The target is the Holliday junction resolvase RusA: MTERMSAKQYREQFVEPLAVDRARLTLTAMPPSANGLRKSFIKEGKVFSVKSDEYSGWRKAAVSEIQSQGAGRIVGPYFLFVTAQRHWRSKRARDIDNILKPISDALVKAGIVEDDCLAEWVSARWADDLGGHAVVIDVEVCS

The starting design is a helical minibinder of 89 residues: SSDDRKWKNLRRRARYLLKYVKSSERAAKKNPKYKDAIYELLKETKAALKKIEKNAKKLKLSKDNKKFLKSTIKNIQKIMKKIKKILSQ

Backbone model:
Amino acid sequence: MTERMSAKQYREQFVEPLAVDRARLTLTAMPPSANGLRKSFIKEGKVFSVKSDEYSGWRKAAVSEIQSQGAGRIVGPYFLFVTAQRHWRSKRARDIDNILKPISDALVKAGIVEDDCLAEWVSARWADDLGGHAVVIDVEVCS
Amino acid sequence: SSDDRKWKNLRRRARYLLKYVKSSERAAKKNPKYKDAIYELLKETKAALKKIEKNAKKLKLSKDNKKFLKSTIKNIQKIMKKIKKILSQ
């Protein structure tokens, strides 16, 4: 009858997670480039500019994936370290800093940090072998 | 100063923990299905409170800041006791 809820399930269903000093998160999909955030198309003779389906899909999936990891919340100023898999599904070069905005937005939306203006340090690097993950995110509270 | 910045961060964490335990109390009152999850989280809540107290000992706080922190910690502890009572019913 009454289904009991684990701590993990509780965190996943409610936006008030316990404050922690650090979190490590992984993503299975690479953020789109800054140029891939919007697209134009013609429908019924009119030109439209909207968020790309790729960006909208990535962000929704990323937020859900982050929330499912039960990482808690970093309260206050923080350090952000982003490691991304080089040549994820493409040999085309990408600017590493262009993934930071989508990642920061996802962290705020998922409730991992309060606001991206609290980032005291942000770093990003490419990795040649990230163990099958597209992105690894480390967040640490400032002491 | 470094102590001012550390105090600001500690105050933020204490206020957040108070918000968290108030939310947990409301959930425990509303729906039995949350009781087991809240029970498991009480251990983490106790650890967070102990860390706030430990970090506070490292700071030289003004009289007003000590009073604020002590009151906030008291409120957190009071709510934790209310939660334990609800969970035992």

The binder's first helix lies across the target's loops, at Glu16 to Ala19, Arg73 to Pro77 and the C-terminus. The binder's second helix and the loop before it meet the target's N-terminal stretch, including Met5, Tyr10, Arg11 and Phe14. Every structure here is computed, and every statement about binding is inferred from those structures, never measured. Each mutant is compared with the template, the best design so far, and swaps always refer to the binder.

What happens with Y20D in the first helix and E44Q in the second? Predicted affinity is lower. In the template, binder Tyr20 rests on target Glu16, Pro17 and Leu18, while binder Glu44 forms a salt bridge with target Arg11. The mutant gives up both a broad ring and a charge pair, and the model cannot place it reliably, so neither swap can be blamed alone.

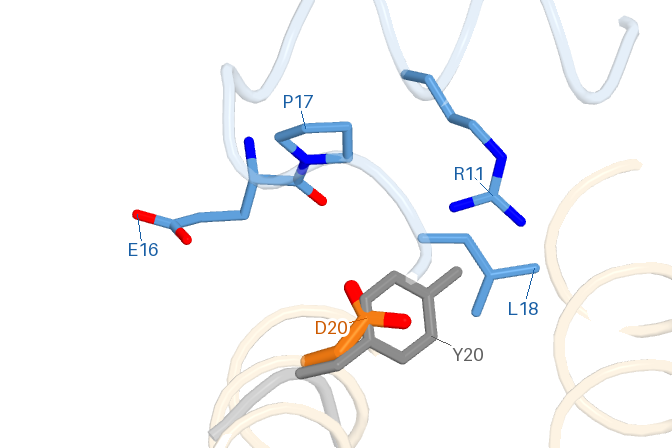
Y20D is shown near target Arg11, Glu16, Pro17 and Leu18, with the old side chain gray, the new one orange and the target's residues blue. In every panel, a dashed line is a polar contact in that particular model; some don't hold up in repeat predictions, and the text doesn't count them.

How do Y16L and A27L, both in the first helix, fare? The pair underperforms in silico. Binder Tyr16 hydrogen-bonds to the backbone of target Pro17 and nestles against Pro17, Ala19, Arg73 and Val75, whereas binder Ala27 only grazes target Tyr10. Leucine has no hydroxyl or flat ring, which may explain why no dependable pose emerges, though added bulk at position 27 could contribute.

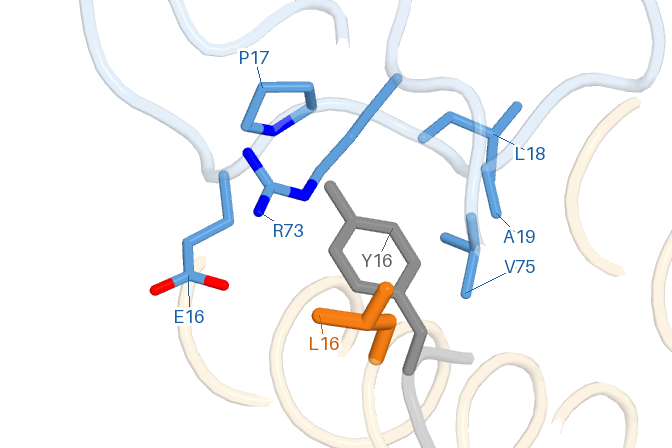
Y16L is shown with target Glu16 to Ala19, Arg73 and Val75.

Can methionine stand in for both tyrosines, as Y16M and Y20M? This mutant is less likely to bind, by the model, and its placement is uncertain. Methionine is hydrophobic but flexible, and probably reproduces neither Tyr16's hydrogen bond nor the rings' fit around target Pro17.

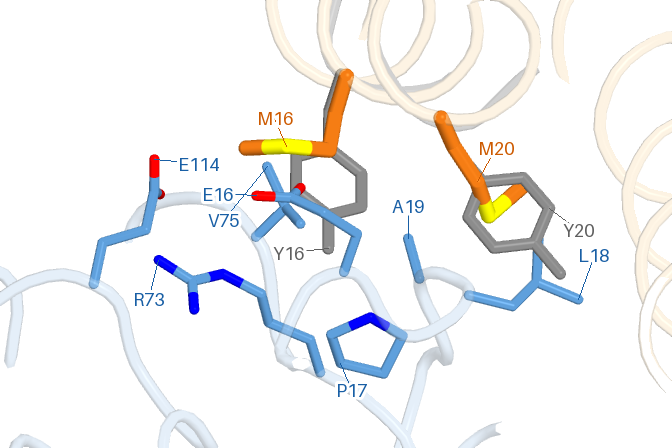
Y16M and Y20M are laid onto the template's pose beside target Glu16 to Ala19, Arg73 and Val75.

What do K19A and A27W do in the first helix? Predicted affinity stays about the same. Binder Ala19 loses the lysine's salt bridge with target Glu16, while Trp27 reaches target Met5, Tyr10 and Phe14. Binder Tyr34 trades target Phe14 for Glu3, and binder Leu41 leaves target Ala7. Gains and losses may cancel, and the template stays.

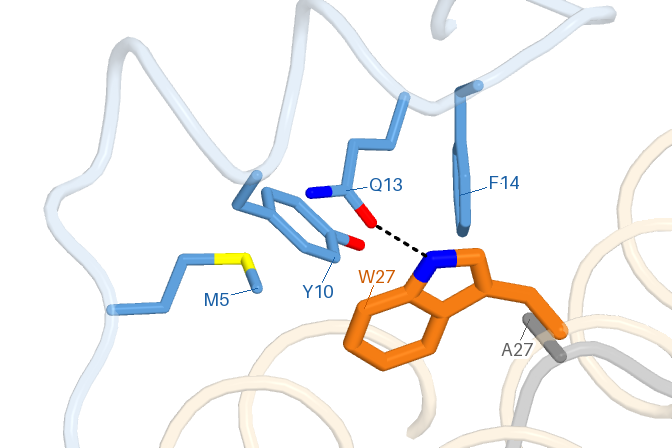
A27W is shown with target Met5, Tyr10, Gln13 and Phe14.

What if Y20D comes with N9Q in the first helix and D64K in the third? Predicted affinity decreases. Binder Asn9 had lain against target Pro77, and binder Asp64 had no lasting contact. Losing Tyr20's packing in this template is a possible cause, but without a trustworthy pose the swaps cannot be separated.

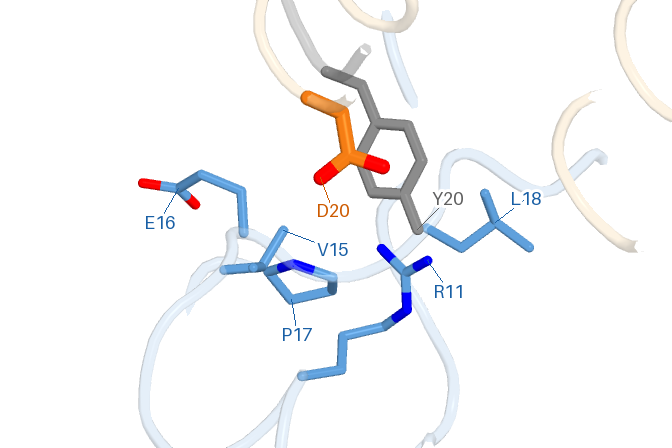
Y20D is shown with target Arg11 and Val15 to Leu18.

How does the model treat K6Y and N9D in the first helix with L41S in the second? The trio is predicted to diminish binding, and no settled pose appears. In the template, binder Lys6 brushes target Ser143, Asn9 meets target Pro77, and Leu41 covers target Ala7 and Tyr10. A small, polar serine would plausibly leave that nonpolar patch exposed, although the other swaps may matter too.

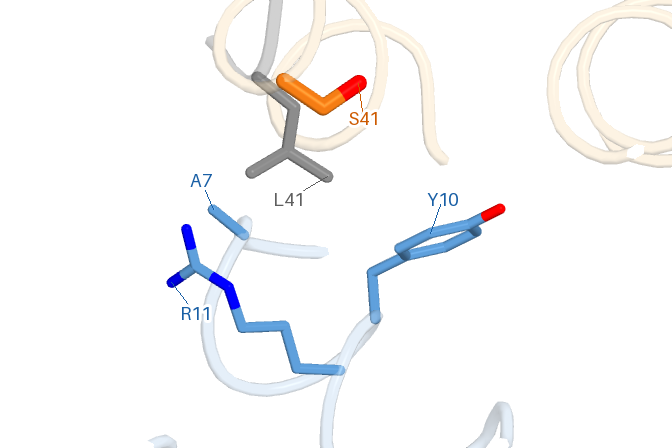
L41S is laid onto the template's pose beside target Ala7, Tyr10 and Arg11.

What comes of R12Y in the first helix together with E44Q? Predicted affinity is much higher, and this mutant becomes the template. Binder Arg12 had touched target Val75 and Gly76 and paired with Glu114; Tyr12 instead lies on Gly76, Pro77 and Leu118. Binder Gln44 holds target Arg11 by a hydrogen bond in place of the salt bridge. Nearby, binder Lys8 takes over Pro77 as Asn9 bonds to the backbone of target Cys142. A ring seems well suited to this nonpolar surface, but the two swaps share the credit.

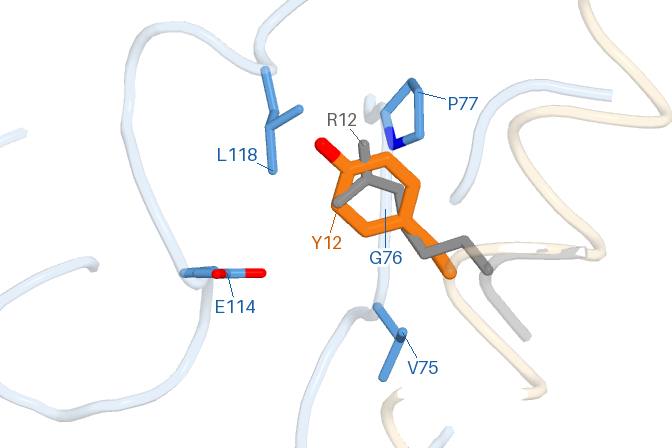
R12Y is shown with target Val75 to Pro77, Glu114 and Leu118.

Where do S24P in the first helix and E40W and L41I in the second lead? Predicted affinity falls. Binder Pro24 loses serine's faint contact with target Val15, and Trp40 lies on target Arg11 where glutamate met Ala7. Binder Ile41 touches Val15 instead of leucine's partners, Tyr10 and Arg11. The backbone hydrogen bond from binder Ala27 to target Tyr10 also goes. Proline may distort the helix, and isoleucine's branching may fit less well.

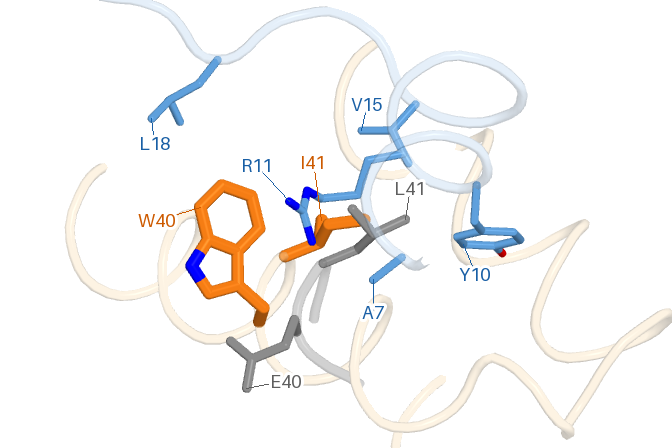
L41I and E40W are shown with target Ala7, Tyr10, Arg11, Val15 and Leu18.

What about Y12K, with Y34F in the loop between the first two helices? The mutant underperforms the template in silico. Binder Lys12 restores the salt bridge with target Glu114 and touches Val75, but abandons Gly76, Pro77 and Leu118. Binder Phe34 keeps target Glu3, Met5 and Tyr10 while losing Phe14. Designs with arginine or lysine at position 12 both trail the tyrosine template, suggesting that packing matters more here than charge pairing.

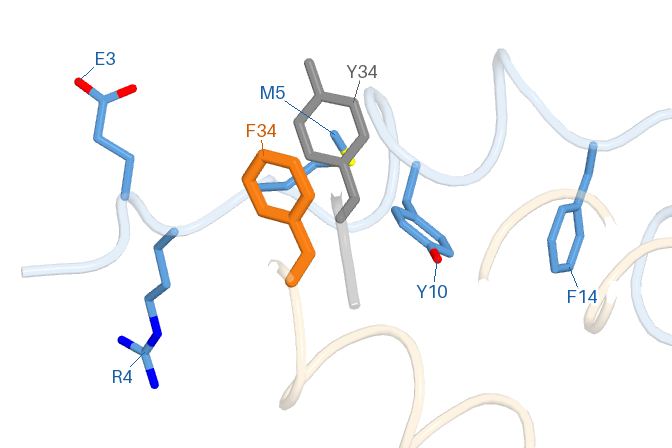
Y34F is shown with target Glu3 to Met5, Tyr10 and Phe14.

How do N9Q and S24V in the first helix combine with K33Q in the loop? Predicted affinity increases greatly, and all three are carried forward. Binder Gln9 exchanges the hydrogen bond to target Cys142 for light contacts around Pro77 and Val141. Val24, like serine before it, skims target Val15, and Gln33 grazes target Met1 where lysine rested on Glu3. These slight contacts do not explain the gain. It may be indirect, since binder Ser23 now packs against target Glu16 and hydrogen-bonds to its backbone.

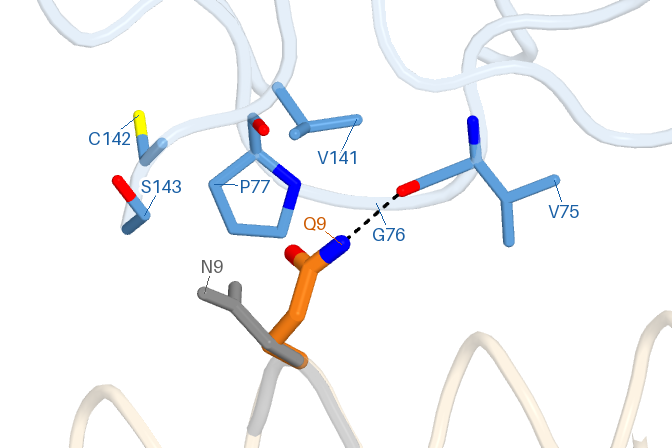
N9Q is shown with target Val75 to Pro77 and Val141 to Ser143.

What follows from S23F in the first helix and Q33M in the loop? This mutant is far less likely to bind, by the model. Binder Phe23 still touches target Glu16 but loses serine's backbone hydrogen bond and its contact with Val15, and binder Lys19 slips off Glu16. Binder Met33 stays peripheral, brushing target Thr2 and Glu3 instead of Met1. The likelier cause is a bulky ring where a small hydroxyl fitted closely.

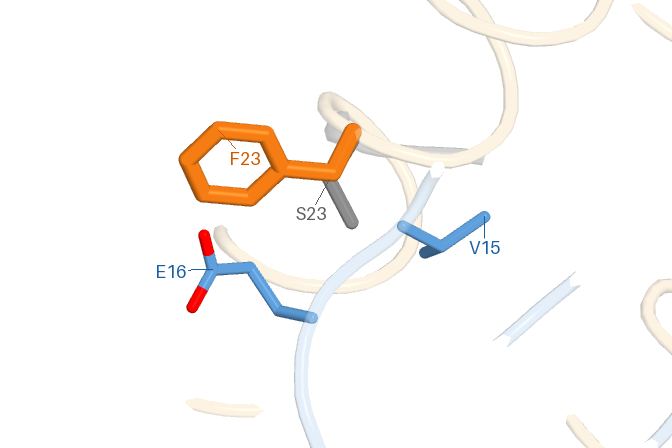
S23F is shown with target Val15 and Glu16.

What does Y20D do alongside A27G in the first helix? The pair outperforms the template in silico and replaces it. Binder Tyr20 had spread over target Arg11 and Val15 to Leu18; Asp20 makes a salt bridge with Arg11 instead. Binder Gly27 gives up alanine's packing on target Tyr10 and Phe14 but keeps the backbone hydrogen bond to Tyr10. Binder Gln9 gains a hydrogen bond to the backbone of target Pro77, and Tyr34 gains one to target Glu3. Y20D appeared in two weaker mutants of the starting design, so its value seems to depend on context, perhaps on the rest of the interface holding it near Arg11.

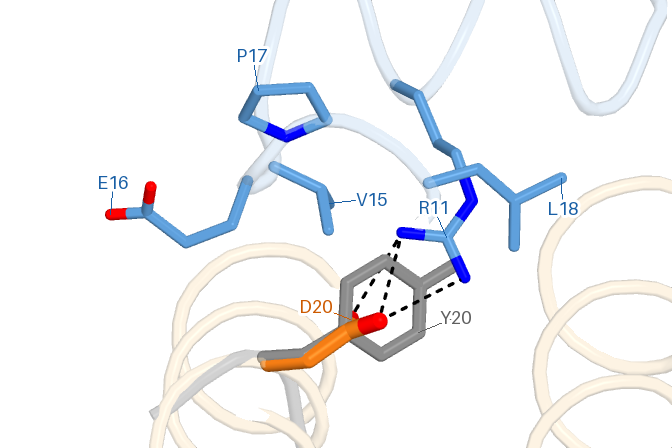
Y20D is shown beside target Arg11 and Val15 to Leu18.

How about R5T in the first helix with Y34F? Predicted affinity is essentially unchanged, and the template stands. Binder Thr5 loses arginine's hydrogen bond to the backbone of target Ser143. Binder Phe34 loses the hydrogen bond to target Glu3 but still packs against Glu3, Met5, Tyr10 and Phe14. Both bonds appear dispensable, which also points toward Y12K as the cost in the earlier Y34F mutant.

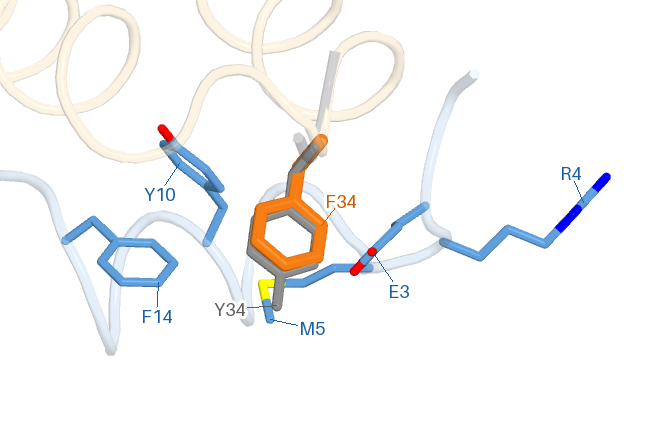
Y34F is shown among target Glu3 to Met5, Tyr10 and Phe14.

What is the effect of Q9V and S23W in the first helix? They are predicted to diminish binding sharply. Binder Val9 sits against target Pro77 and Val141 without glutamine's hydrogen bond. Binder Trp23 loses serine's hold on target Glu16 and only skims Phe14 and Val15, while binder Gly27 and Ala28 lose their backbone bonds to target Tyr10. As with phenylalanine, a large ring at position 23 seems to disturb a close fit.

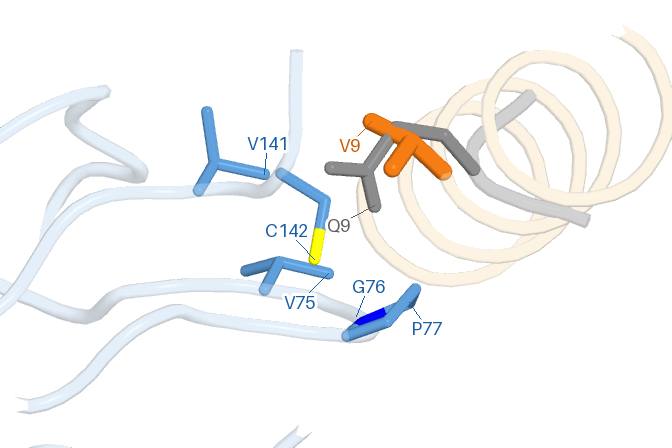
Q9V is shown with target Val75 to Pro77, Val141 and Cys142.

How does Y16L fare with Q44Y in the second helix? Predicted affinity is much lower, and the pose becomes unreliable. The swaps remove binder Tyr16's hydrogen bond to target Pro17 and put a bulky ring where binder Gln44 bonded to target Arg11 and touched Leu18. Every mutant lacking Tyr16 has lost a dependable pose, although each also carried another swap.

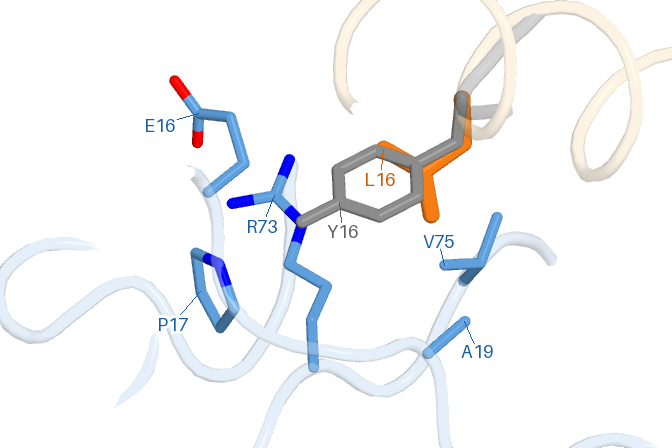
Y16L is laid onto the template's pose beside target Glu16, Pro17, Ala19, Arg73 and Val75.

What happens with R13K in the first helix and L41F in the second? The mutant underperforms badly in silico, with no reliable placement. In the template, binder Arg13 pairs with target Asp21, and Leu41 fits among target Ala7, Tyr10, Arg11 and Val15. Lysine keeps the charge with less reach, and phenylalanine may crowd the pocket. Smaller, branched and larger replacements for Leu41 have all accompanied losses, hinting that its shape matters.

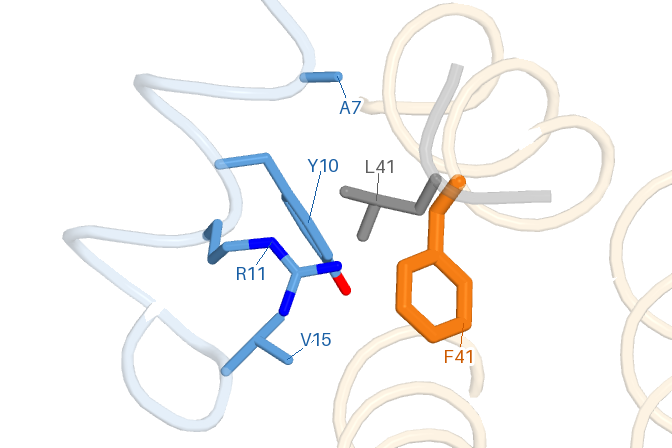
L41F is shown with target Ala7, Tyr10, Arg11 and Val15.

The best design carries N9Q, R12Y, Y20D, S24V, A27G, K33Q and E44Q, and has a confidently modelled interface and much higher predicted affinity than the start: SSDDRKWKQLRYRARYLLKDVKSVERGAKKNPQYKDAIYELLKQTKAALKKIEKNAKKLKLSKDNKKFLKSTIKNIQKIMKKIKKILSQ

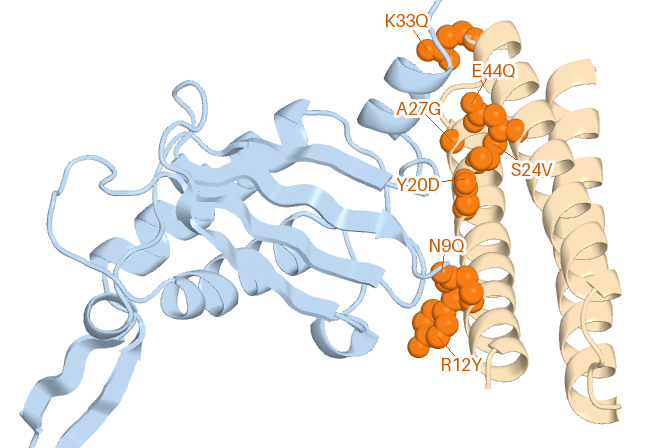
The whole final complex shows the target in pale blue, the binder in pale orange and the side chains that differ from the start as orange spheres.

For this target, the predictions favor tyrosine at binder position 12, against target Gly76 and Leu118, and at 16, bonded to the backbone of target Pro17. They favor a small hydroxyl at 23 beside target Glu16, leucine at 41 against the target's first helix, and an aromatic ring at 34 over target Met5, Tyr10 and Phe14. Polar partners complete the interface: binder Gln9 for the backbone of target Pro77, Arg13 for target Asp21, and Gln44 and, in the later context, Asp20 for target Arg11.

The predictions argue against large rings at 23, positive side chains at 12, and replacing Tyr16 or Leu41. Because the swaps came in groups, these preferences are inferences, firmest where several mutants agree.